Substitutions in a nanobody against an Enterobacterales transporter

Target, the transporter or one domain of it: MLSVRSFFAAAEGLFTDLESRIKGKRIVVLKWDAVPVLDAGGLDAFQRFVKRLPEGCELRISNLEFQPLRTMARAGIKPIPGRLTFFPNRTAALADLIS

Starting nanobody: EVQLVESGGGVVQPGGSLRLSCAASGFTFSLYNMYWYRQAAGIERELIASIDTDGYAGYVDSVKGRFTISRDNSENTMYLQMNSLRAEDTGLYYCARPRKWYLILIDPNGRFDNYWGQGTLVTVSS

The predicted pose of the binder on its target:
Amino acid sequence: MLSVRSFFAAAEGLFTDLESRIKGKRIVVLKWDAVPVLDAGGLDAFQRFVKRLPEGCELRISNLEFQPLRTMARAGIKPIPGRLTFFPNRTAALADLIS
Amino acid sequence: EVQLVESGGGVVQPGGSLRLSCAASGFTFSLYNMYWYRQAAGIERELIASIDTDGYAGYVDSVKGRFTISRDNSENTMYLQMNSLRAEDTGLYYCARPRKWYLILIDPNGRFDNYWGQGTLVTVSS
């Protein structure tokens, strides 16, 4: 059986699947701890996904491992208020809804 | 097949206590955030408590300090201990699981897109 980490190794496939699932949603929380390495293809897929987010949809990223965080930072990826935000964990990512 | 079965509901007097259980099957329970919702008559389901895979709990203000969510991953069961119950706590209580362990989806009304149990009825009346 493939591990959870192997599931996220094909980040391009993940984001393609997500595009259909996020239709009509206001908040999407994506837990990133099963993605210990973000390569150039995965980064490009992520940036395209963010650009294609439906209007009114906020993407919240939680639990980034060190390498993906550094890769995003080096690429100049920054939070976009109301559209793309980053949190240390899922609890923080949901704090405005529950506490 | 994903199954969530709530139990432990009943009739209690104000100030009383109840302990709800949610028995889970058909998936790897320990990988998922789990939630309790409730639904009073004429009102949409509302989130009341959450527990993540590490056991961290969150509560809405109306139940904070009175309700305690917990989980036992070895028993595939989530619990809700409800103390100091009030008439406004009356309703159908549901346990819920996200569609994917890595993904939480929230609609414009603030509801999570979940698998749901059938609910267990809690009635608080004198």

In the starting model, the binder's CDR3 loop ran along a target strand, making backbone hydrogen bonds with target Arg26, Ile27, Val29 and Lys31. Its side chains reached the neighbouring target helices, including Leu14, Leu18 and Arg21 in one and Arg90, Leu94 and Leu97 in another. CDR1, CDR2 and the framework met the target between Arg90 and Ser99. Numbering is sequential along each chain and follows no antibody scheme. All structures and binding effects here were computed, and none were measured. Each mutant was built from and compared with the parent, the best design up to that point.

1. Y102R+D113M changed two CDR3 residues. Binder Tyr102 had rested on target Leu14 and Leu30 and paired its backbone with Lys31, while binder Asp113 grazed target Lys25. Once these substitutions were made, the predicted interaction was severely undermined. No reliable pose emerged. A charge among the leucines was a plausible cause, though the two effects could not be separated.

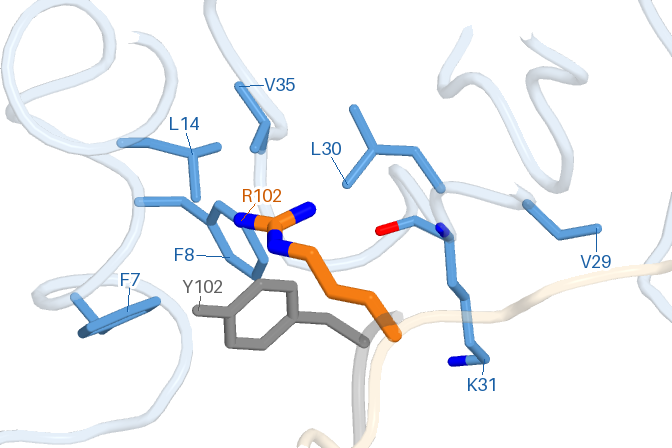
Y102R overlaid on the parent's pose near target Leu14, Leu30 and Lys31, with the old side chain gray, the new one orange and target residues blue. In every panel, a dashed line is a polar contact in that particular model; some don't hold up in repeat predictions, and the text doesn't count them.

2. D107G+P108T altered CDR3 residues that had only brushed the target's Gly24 to Arg26 stretch. The mutant looked like a much worse binder than the parent in the prediction, and its placement was uncertain. Such light contacts did not explain the loss, but adding glycine and removing proline may have loosened the loop.

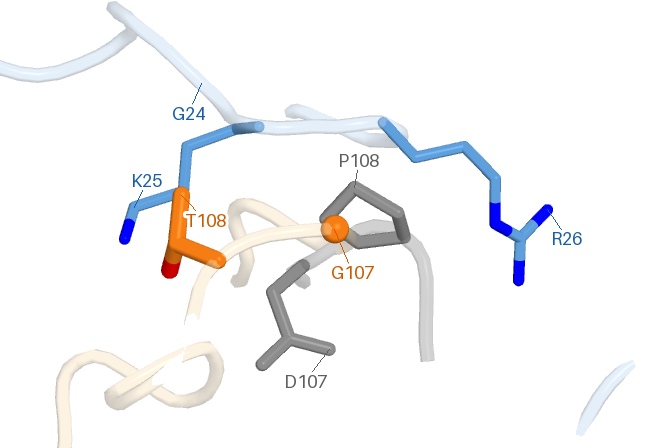
D107G+P108T overlaid on the parent's pose beside target Gly24, Lys25 and Arg26.

3. I104E+I106G replaced both isoleucines in the strand-pairing part of CDR3. The first had packed against target Val29 and Arg90, the second against Ile27 and Leu97. Predicted binding trailed far behind the parent's, with no dependable pose. Exchanging these side chains for a carboxylate and a hydrogen probably stripped hydrophobic cover from the paired strands.

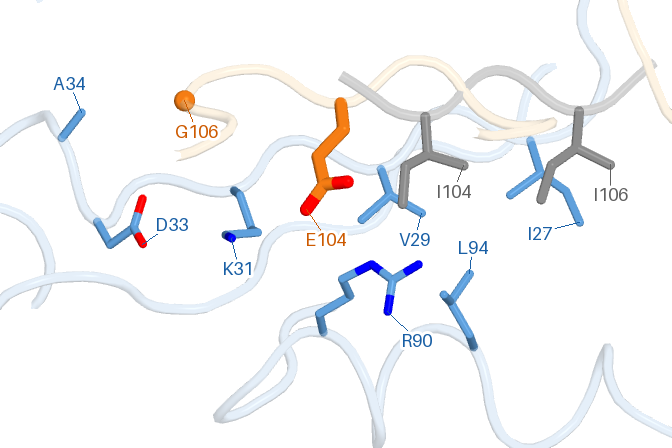
I104E+I106G with target Ile27, Val29, Arg90 and Leu94.

4. L103I+G110D, also in CDR3, changed a leucine lying against target Leu18 and a glycine skimming target Arg26. Relative to the parent, the pair was predicted to make the nanobody a far poorer binder. The complex could not be modelled confidently. Branching nearer the backbone at 103, or losing glycine's flexibility at 110, might have distorted the loop.

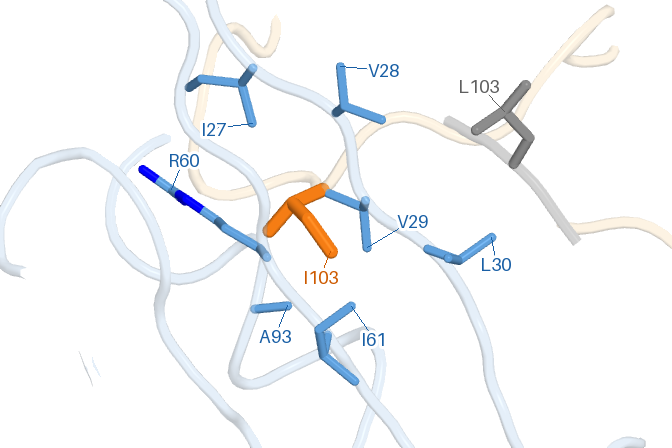
L103I overlaid on the parent's pose, with target Ile27 through Leu30.

5. I104V+I106L made conservative changes to the binder isoleucines that covered target Val29, Arg90, Ile27 and Leu97. So, mutant versus parent: the mutant was predicted to bind far more weakly. No trustworthy pose was found. Both side chains remained aliphatic, which suggested that size or branching mattered at one or both positions.

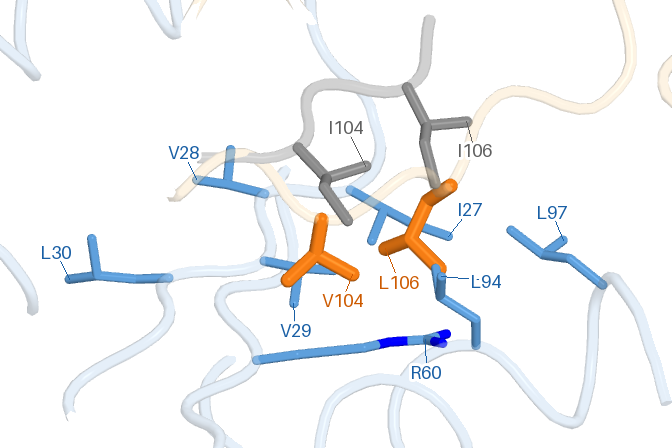
I104V+I106L overlaid on the parent's pose near target Ile27, Val29, Leu94 and Leu97.

6. A57T+K100E changed a CDR2 alanine with no lasting target contact and a CDR3 lysine close to target Arg21. The computed affinity, set against the parent's, came out far ahead. Binder Glu100 packed against target Arg21 and formed a salt bridge with it, whereas binder Thr57 hardly reached target Thr91. Binder Asp52 also gained a salt bridge to target Arg90. Turning repulsion into attraction was the likeliest explanation, although K100E was not tested alone. This mutant became the parent.

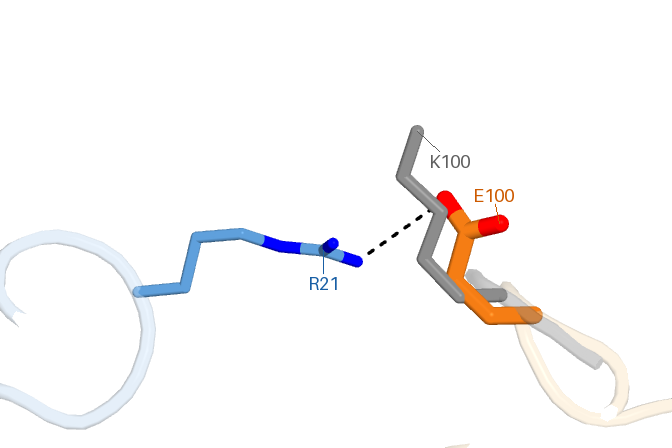
K100E beside target Arg21.

7. Y102F+I104T removed a hydroxyl at one CDR3 position and added one at another. In the new parent, Tyr102 had contacted target Phe8 and Leu14, and Ile104 target Val29 and Leu94. Once the pair was introduced, the modelled interaction was badly undermined and the pose became uncertain. Threonine may have been too small and polar for that patch, though the tyrosine hydroxyl could also have mattered.

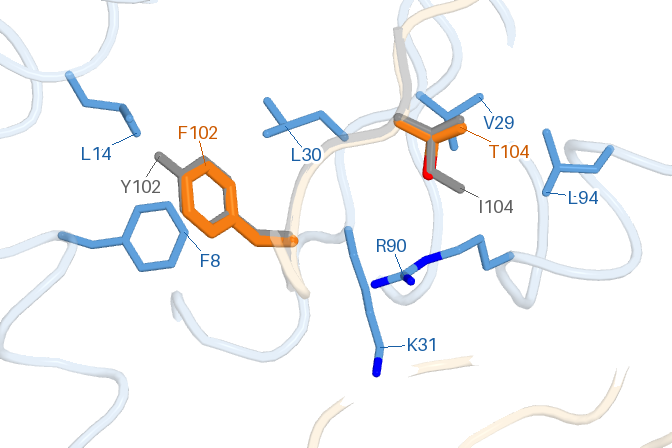
Y102F+I104T with target Phe8, Leu14, Val29 and Leu94.

8. N33D+Y102W replaced a CDR1 asparagine hydrogen-bonded to target Arg90 and the CDR3 tyrosine on target Phe8 and Leu14. In the prediction, the mutant looked like a better binder than the parent. Binder Asp33 formed a salt bridge with target Arg90, while binder Asp52 lost its own and bonded to target Thr91. Binder Trp102 kept the backbone pairing and covered target Leu14, Leu18 and Leu30. The charge match, the broader ring or both may have helped. This mutant became the parent, retaining A57T+K100E.

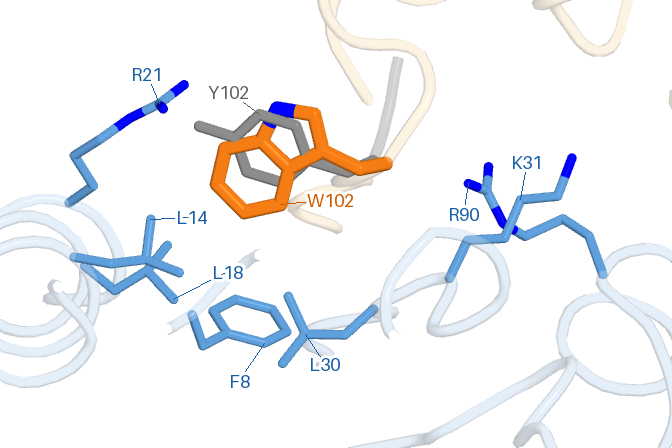
Y102W among target Phe8, Leu14, Leu18 and Leu30.

9. S50Y+G58S enlarged two CDR2 residues that had lightly touched target Ile98. Predicted binding fell far short of the parent's. Binder Tyr50 lay against target Thr91, Leu94 and Ile98, and binder Ser58 against Ile98, but binder Tyr35 lost target Leu94 and CDR2 lost hydrogen bonds. The added bulk probably displaced useful neighbours.

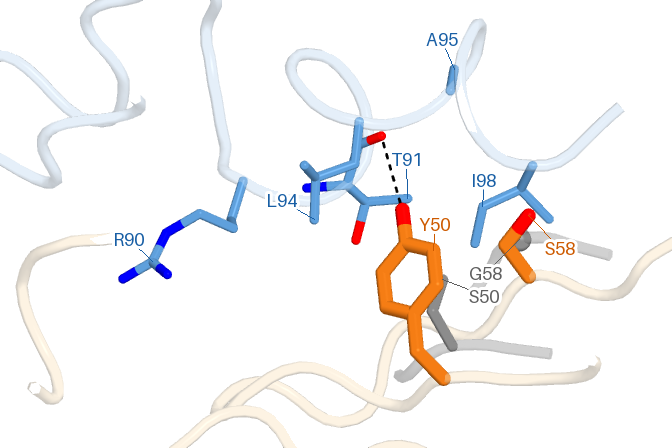
S50Y+G58S with target Thr91, Leu94 and Ile98.

10. D52E+Y56R changed two CDR2 residues hydrogen-bonded to target Thr91, the tyrosine also resting on Asn89 and Thr91. Relative to the parent, this made a poorer predicted binder. Binder Glu52 kept the Thr91 bonds and added a salt bridge to target Lys31, but binder Arg56 held only Asn89. Binder Thr53 and Asp54 lost their bonds to target Lys31 and Asn63, suggesting that the new side chains had shifted the loop.

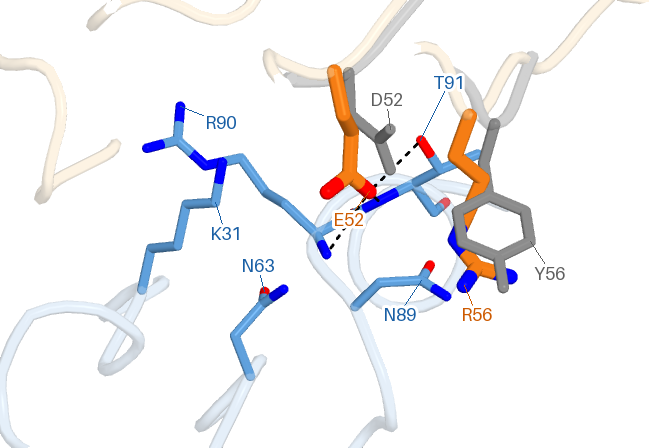
D52E+Y56R with target Lys31, Asn63, Asn89 and Thr91.

11. W102L+I106F shrank the CDR3 residue on target Leu14, Leu18 and Leu30 and enlarged the one on target Ile27 and Leu97. With both made, the predicted interaction was greatly weakened, leaving no credible pose. Leucine may have underfilled the first site, or phenylalanine crowded the second.

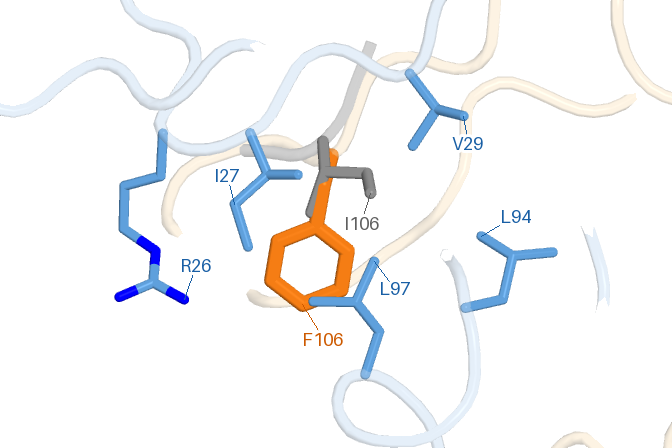
I106F near target Ile27, Val29, Leu94 and Leu97.

12. S50D+L105V replaced the CDR2 serine grazing target Ile98 and a CDR3 leucine spanning target Arg21, Lys25 and Val28. As modelled, the mutant looked like a far worse binder than the parent. Binder Asp50 gained a salt bridge to target Arg90, but binder Val105 reached only Lys25, and binder Asp52 lost its bonds to target Thr91. The lost packing and hydrogen bonds apparently outweighed the new ion pair.

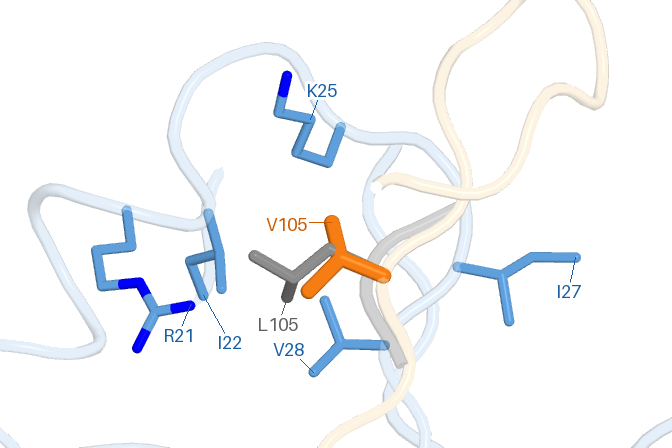
L105V with target Arg21, Lys25 and Val28.

13. L103E+I106W changed the CDR3 leucine on target Leu18 and the isoleucine on target Ile27 and Leu97. Computed binding lagged far behind the parent's, and the binder could not be placed reliably. Burying a charge against leucine, or forcing an indole into an isoleucine's space, could each have been responsible.

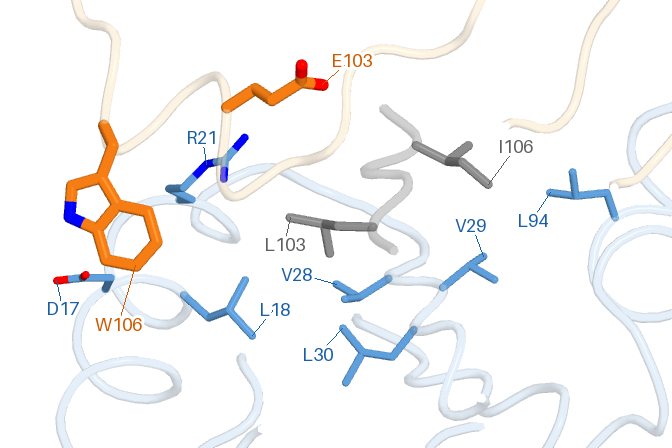
L103E+I106W overlaid on the parent's pose near target Leu18, Arg21, Val29 and Leu94.

14. W101P+W102G removed adjacent CDR3 tryptophans. The first had lain on target Ala34, with a backbone bond to Arg90, and the second on target Leu14, Leu18 and Leu30. Relative to the parent, the pair made a much poorer predicted binder. Binder Pro101 merely brushed target Leu2, and binder Gly102 kept only its backbone bond to target Lys31. Backbone pairing seemed unable to make up for the missing rings.

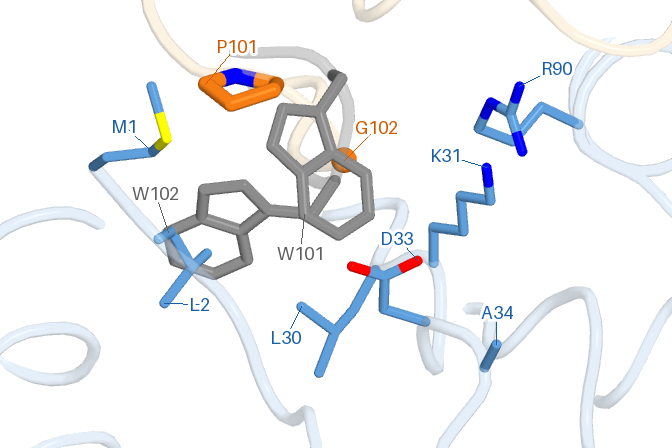
W101P+W102G with target Leu2, Leu30, Lys31 and Ala34.

15. W101D+P108W replaced the binder tryptophan on target Ala34 and the proline skimming target Gly24 and Arg26. So, against the parent, the mutant was expected to bind more weakly. Binder Asp101 kept the backbone bond to target Arg90 but lost Ala34, while binder Trp108 met target Lys25, Arg26 and Gly56. This new packing probably did not repay the loss of the original indole or of proline's rigidity.

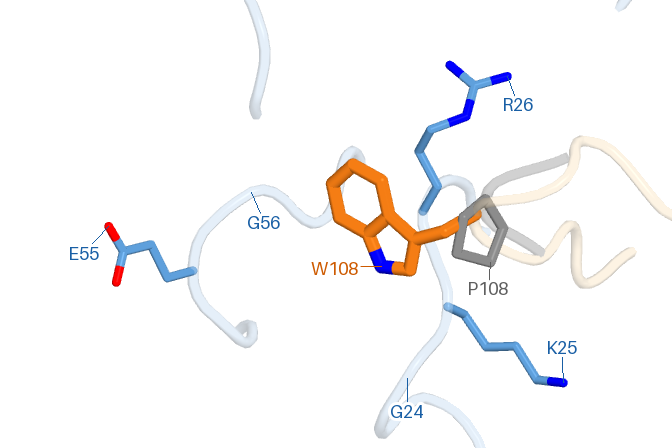
P108W beside target Lys25, Arg26 and Gly56.

16. T53Q+I106V changed a CDR2 threonine hydrogen-bonded to target Lys31 and the CDR3 isoleucine on target Ile27 and Leu97. Predicted affinity came out about even with the parent's. Binder Gln53 kept the bond and added packing on Lys31, and binder Val106 kept the isoleucine's contacts, presumably because it shared the β-branched shape. Neither substitution was carried forward.

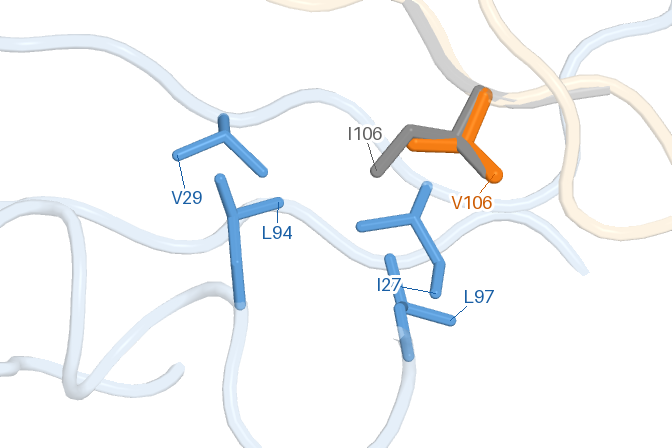
I106V with target Ile27, Val29, Leu94 and Leu97.

17. D52F+I106V paired the same CDR3 substitution with replacement of the binder aspartate bonded to target Thr91. Once both were made, the predicted interaction was undermined. Binder Val106 again held its contacts, while binder Phe52 lay against target Arg90, Thr91 and Ile98 without the hydrogen bonds. Since valine had been tolerated in the previous mutant, the loss of polar contacts around position 52 was the likelier cause.

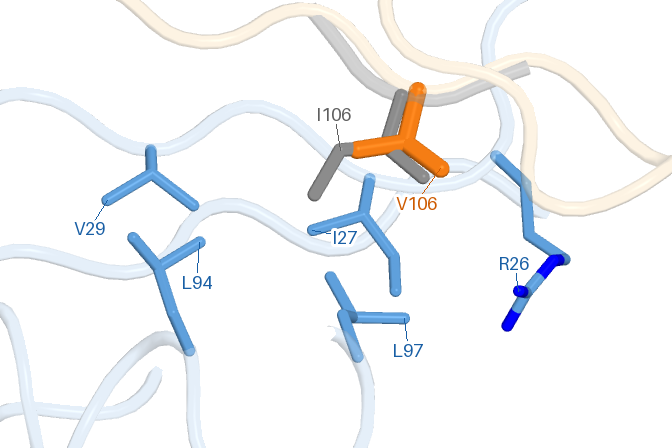
I106V near target Arg26, Ile27 and Leu97.

18. L31Y+Y35E changed two CDR1 residues, a leucine just reaching target Lys31 and a tyrosine resting on target Leu94. The mutant looked like a much worse binder than the parent in the computation. Binder Tyr31 met target Met1 and binder Glu35 formed a salt bridge with target Arg90, but CDR2 lost hydrogen bonds to target Thr91 and Lys31. Another acid near Arg90 may have disturbed that network.

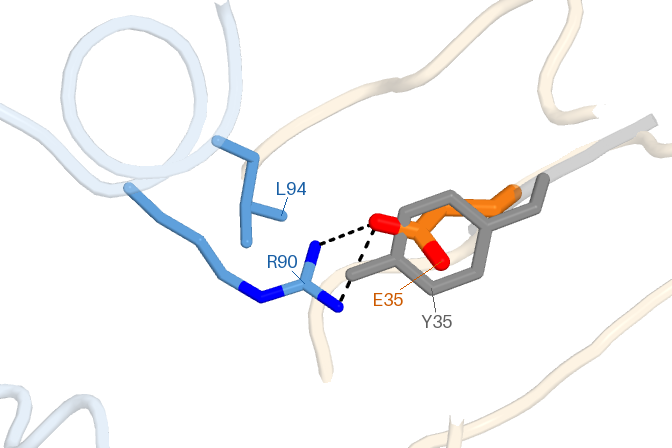
Y35E with target Arg90 and Leu94.

19. Y59T+I104E replaced a CDR2 tyrosine grazing target Ile98 and the CDR3 isoleucine that paired with target Val29 and leaned on Arg90. Predicted binding trailed the parent's by a wide margin. Binder Thr59 still grazed Ile98, and binder Glu104 kept the pairing and gained a salt bridge to Arg90, but CDR2 lost bonds to target Asn63 and the Thr91 backbone. As in mutant 3, a carboxylate probably suited this partly hydrophobic site poorly.

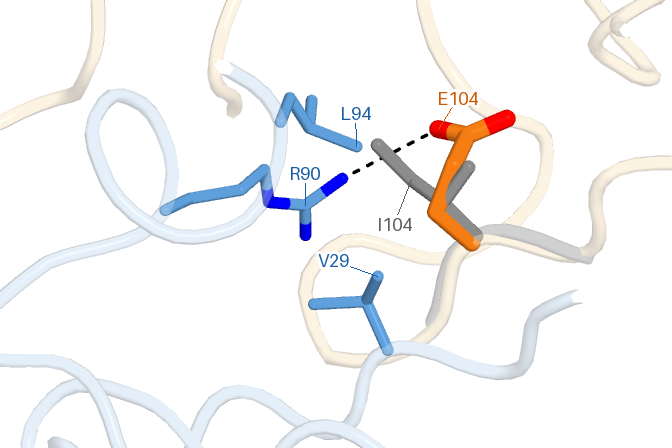
I104E with target Val29, Arg90 and Leu94.

The best design was mutant 8, carrying N33D+A57T+K100E+Y102W. It was predicted to bind far better than the starting nanobody, and its interface was modelled with confidence.

Final sequence: EVQLVESGGGVVQPGGSLRLSCAASGFTFSLYDMYWYRQAAGIERELIASIDTDGYTGYVDSVKGRFTISRDNSENTMYLQMNSLRAEDTGLYYCARPREWWLILIDPNGRFDNYWGQGTLVTVSS

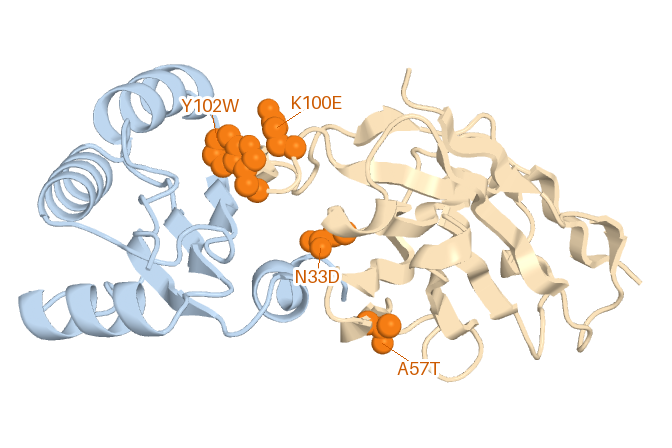
The whole final complex, with the target pale blue, the binder pale orange and the side chains that differ from the start as orange spheres.

The predictions favored a CDR3 that pairs its backbone with the target from Arg26 to Lys31 and covers the flanking surface with well-fitted hydrophobic side chains. In the binder, that meant Trp101 on target Ala34, Trp102 on target Leu14, Leu18 and Leu30, leucines at 103 and 105, isoleucine at 104, and isoleucine or valine at 106. Around this core, they favored acids at binder positions 100 and 33, facing target Arg21 and Arg90 respectively. They also favored keeping the CDR2 hydrogen bonds, from binder Asp52 and Tyr56 to target Thr91, from threonine or glutamine at 53 to target Lys31, and from Asp54 to target Asn63.

Because substitutions came in pairs, these individual preferences remain inferences. The predictions disfavored mutants that put charge into the hydrophobic CDR3 stretch, removed its tryptophans, placed aromatics at 50, 52 or 106, or altered the loop from 107 to 110. Extra salt bridges to target Arg90 from binder positions 35, 50 and 104 all accompanied lost CDR2 hydrogen bonds and much weaker predicted binding, so a new contact should be weighed against those it displaces.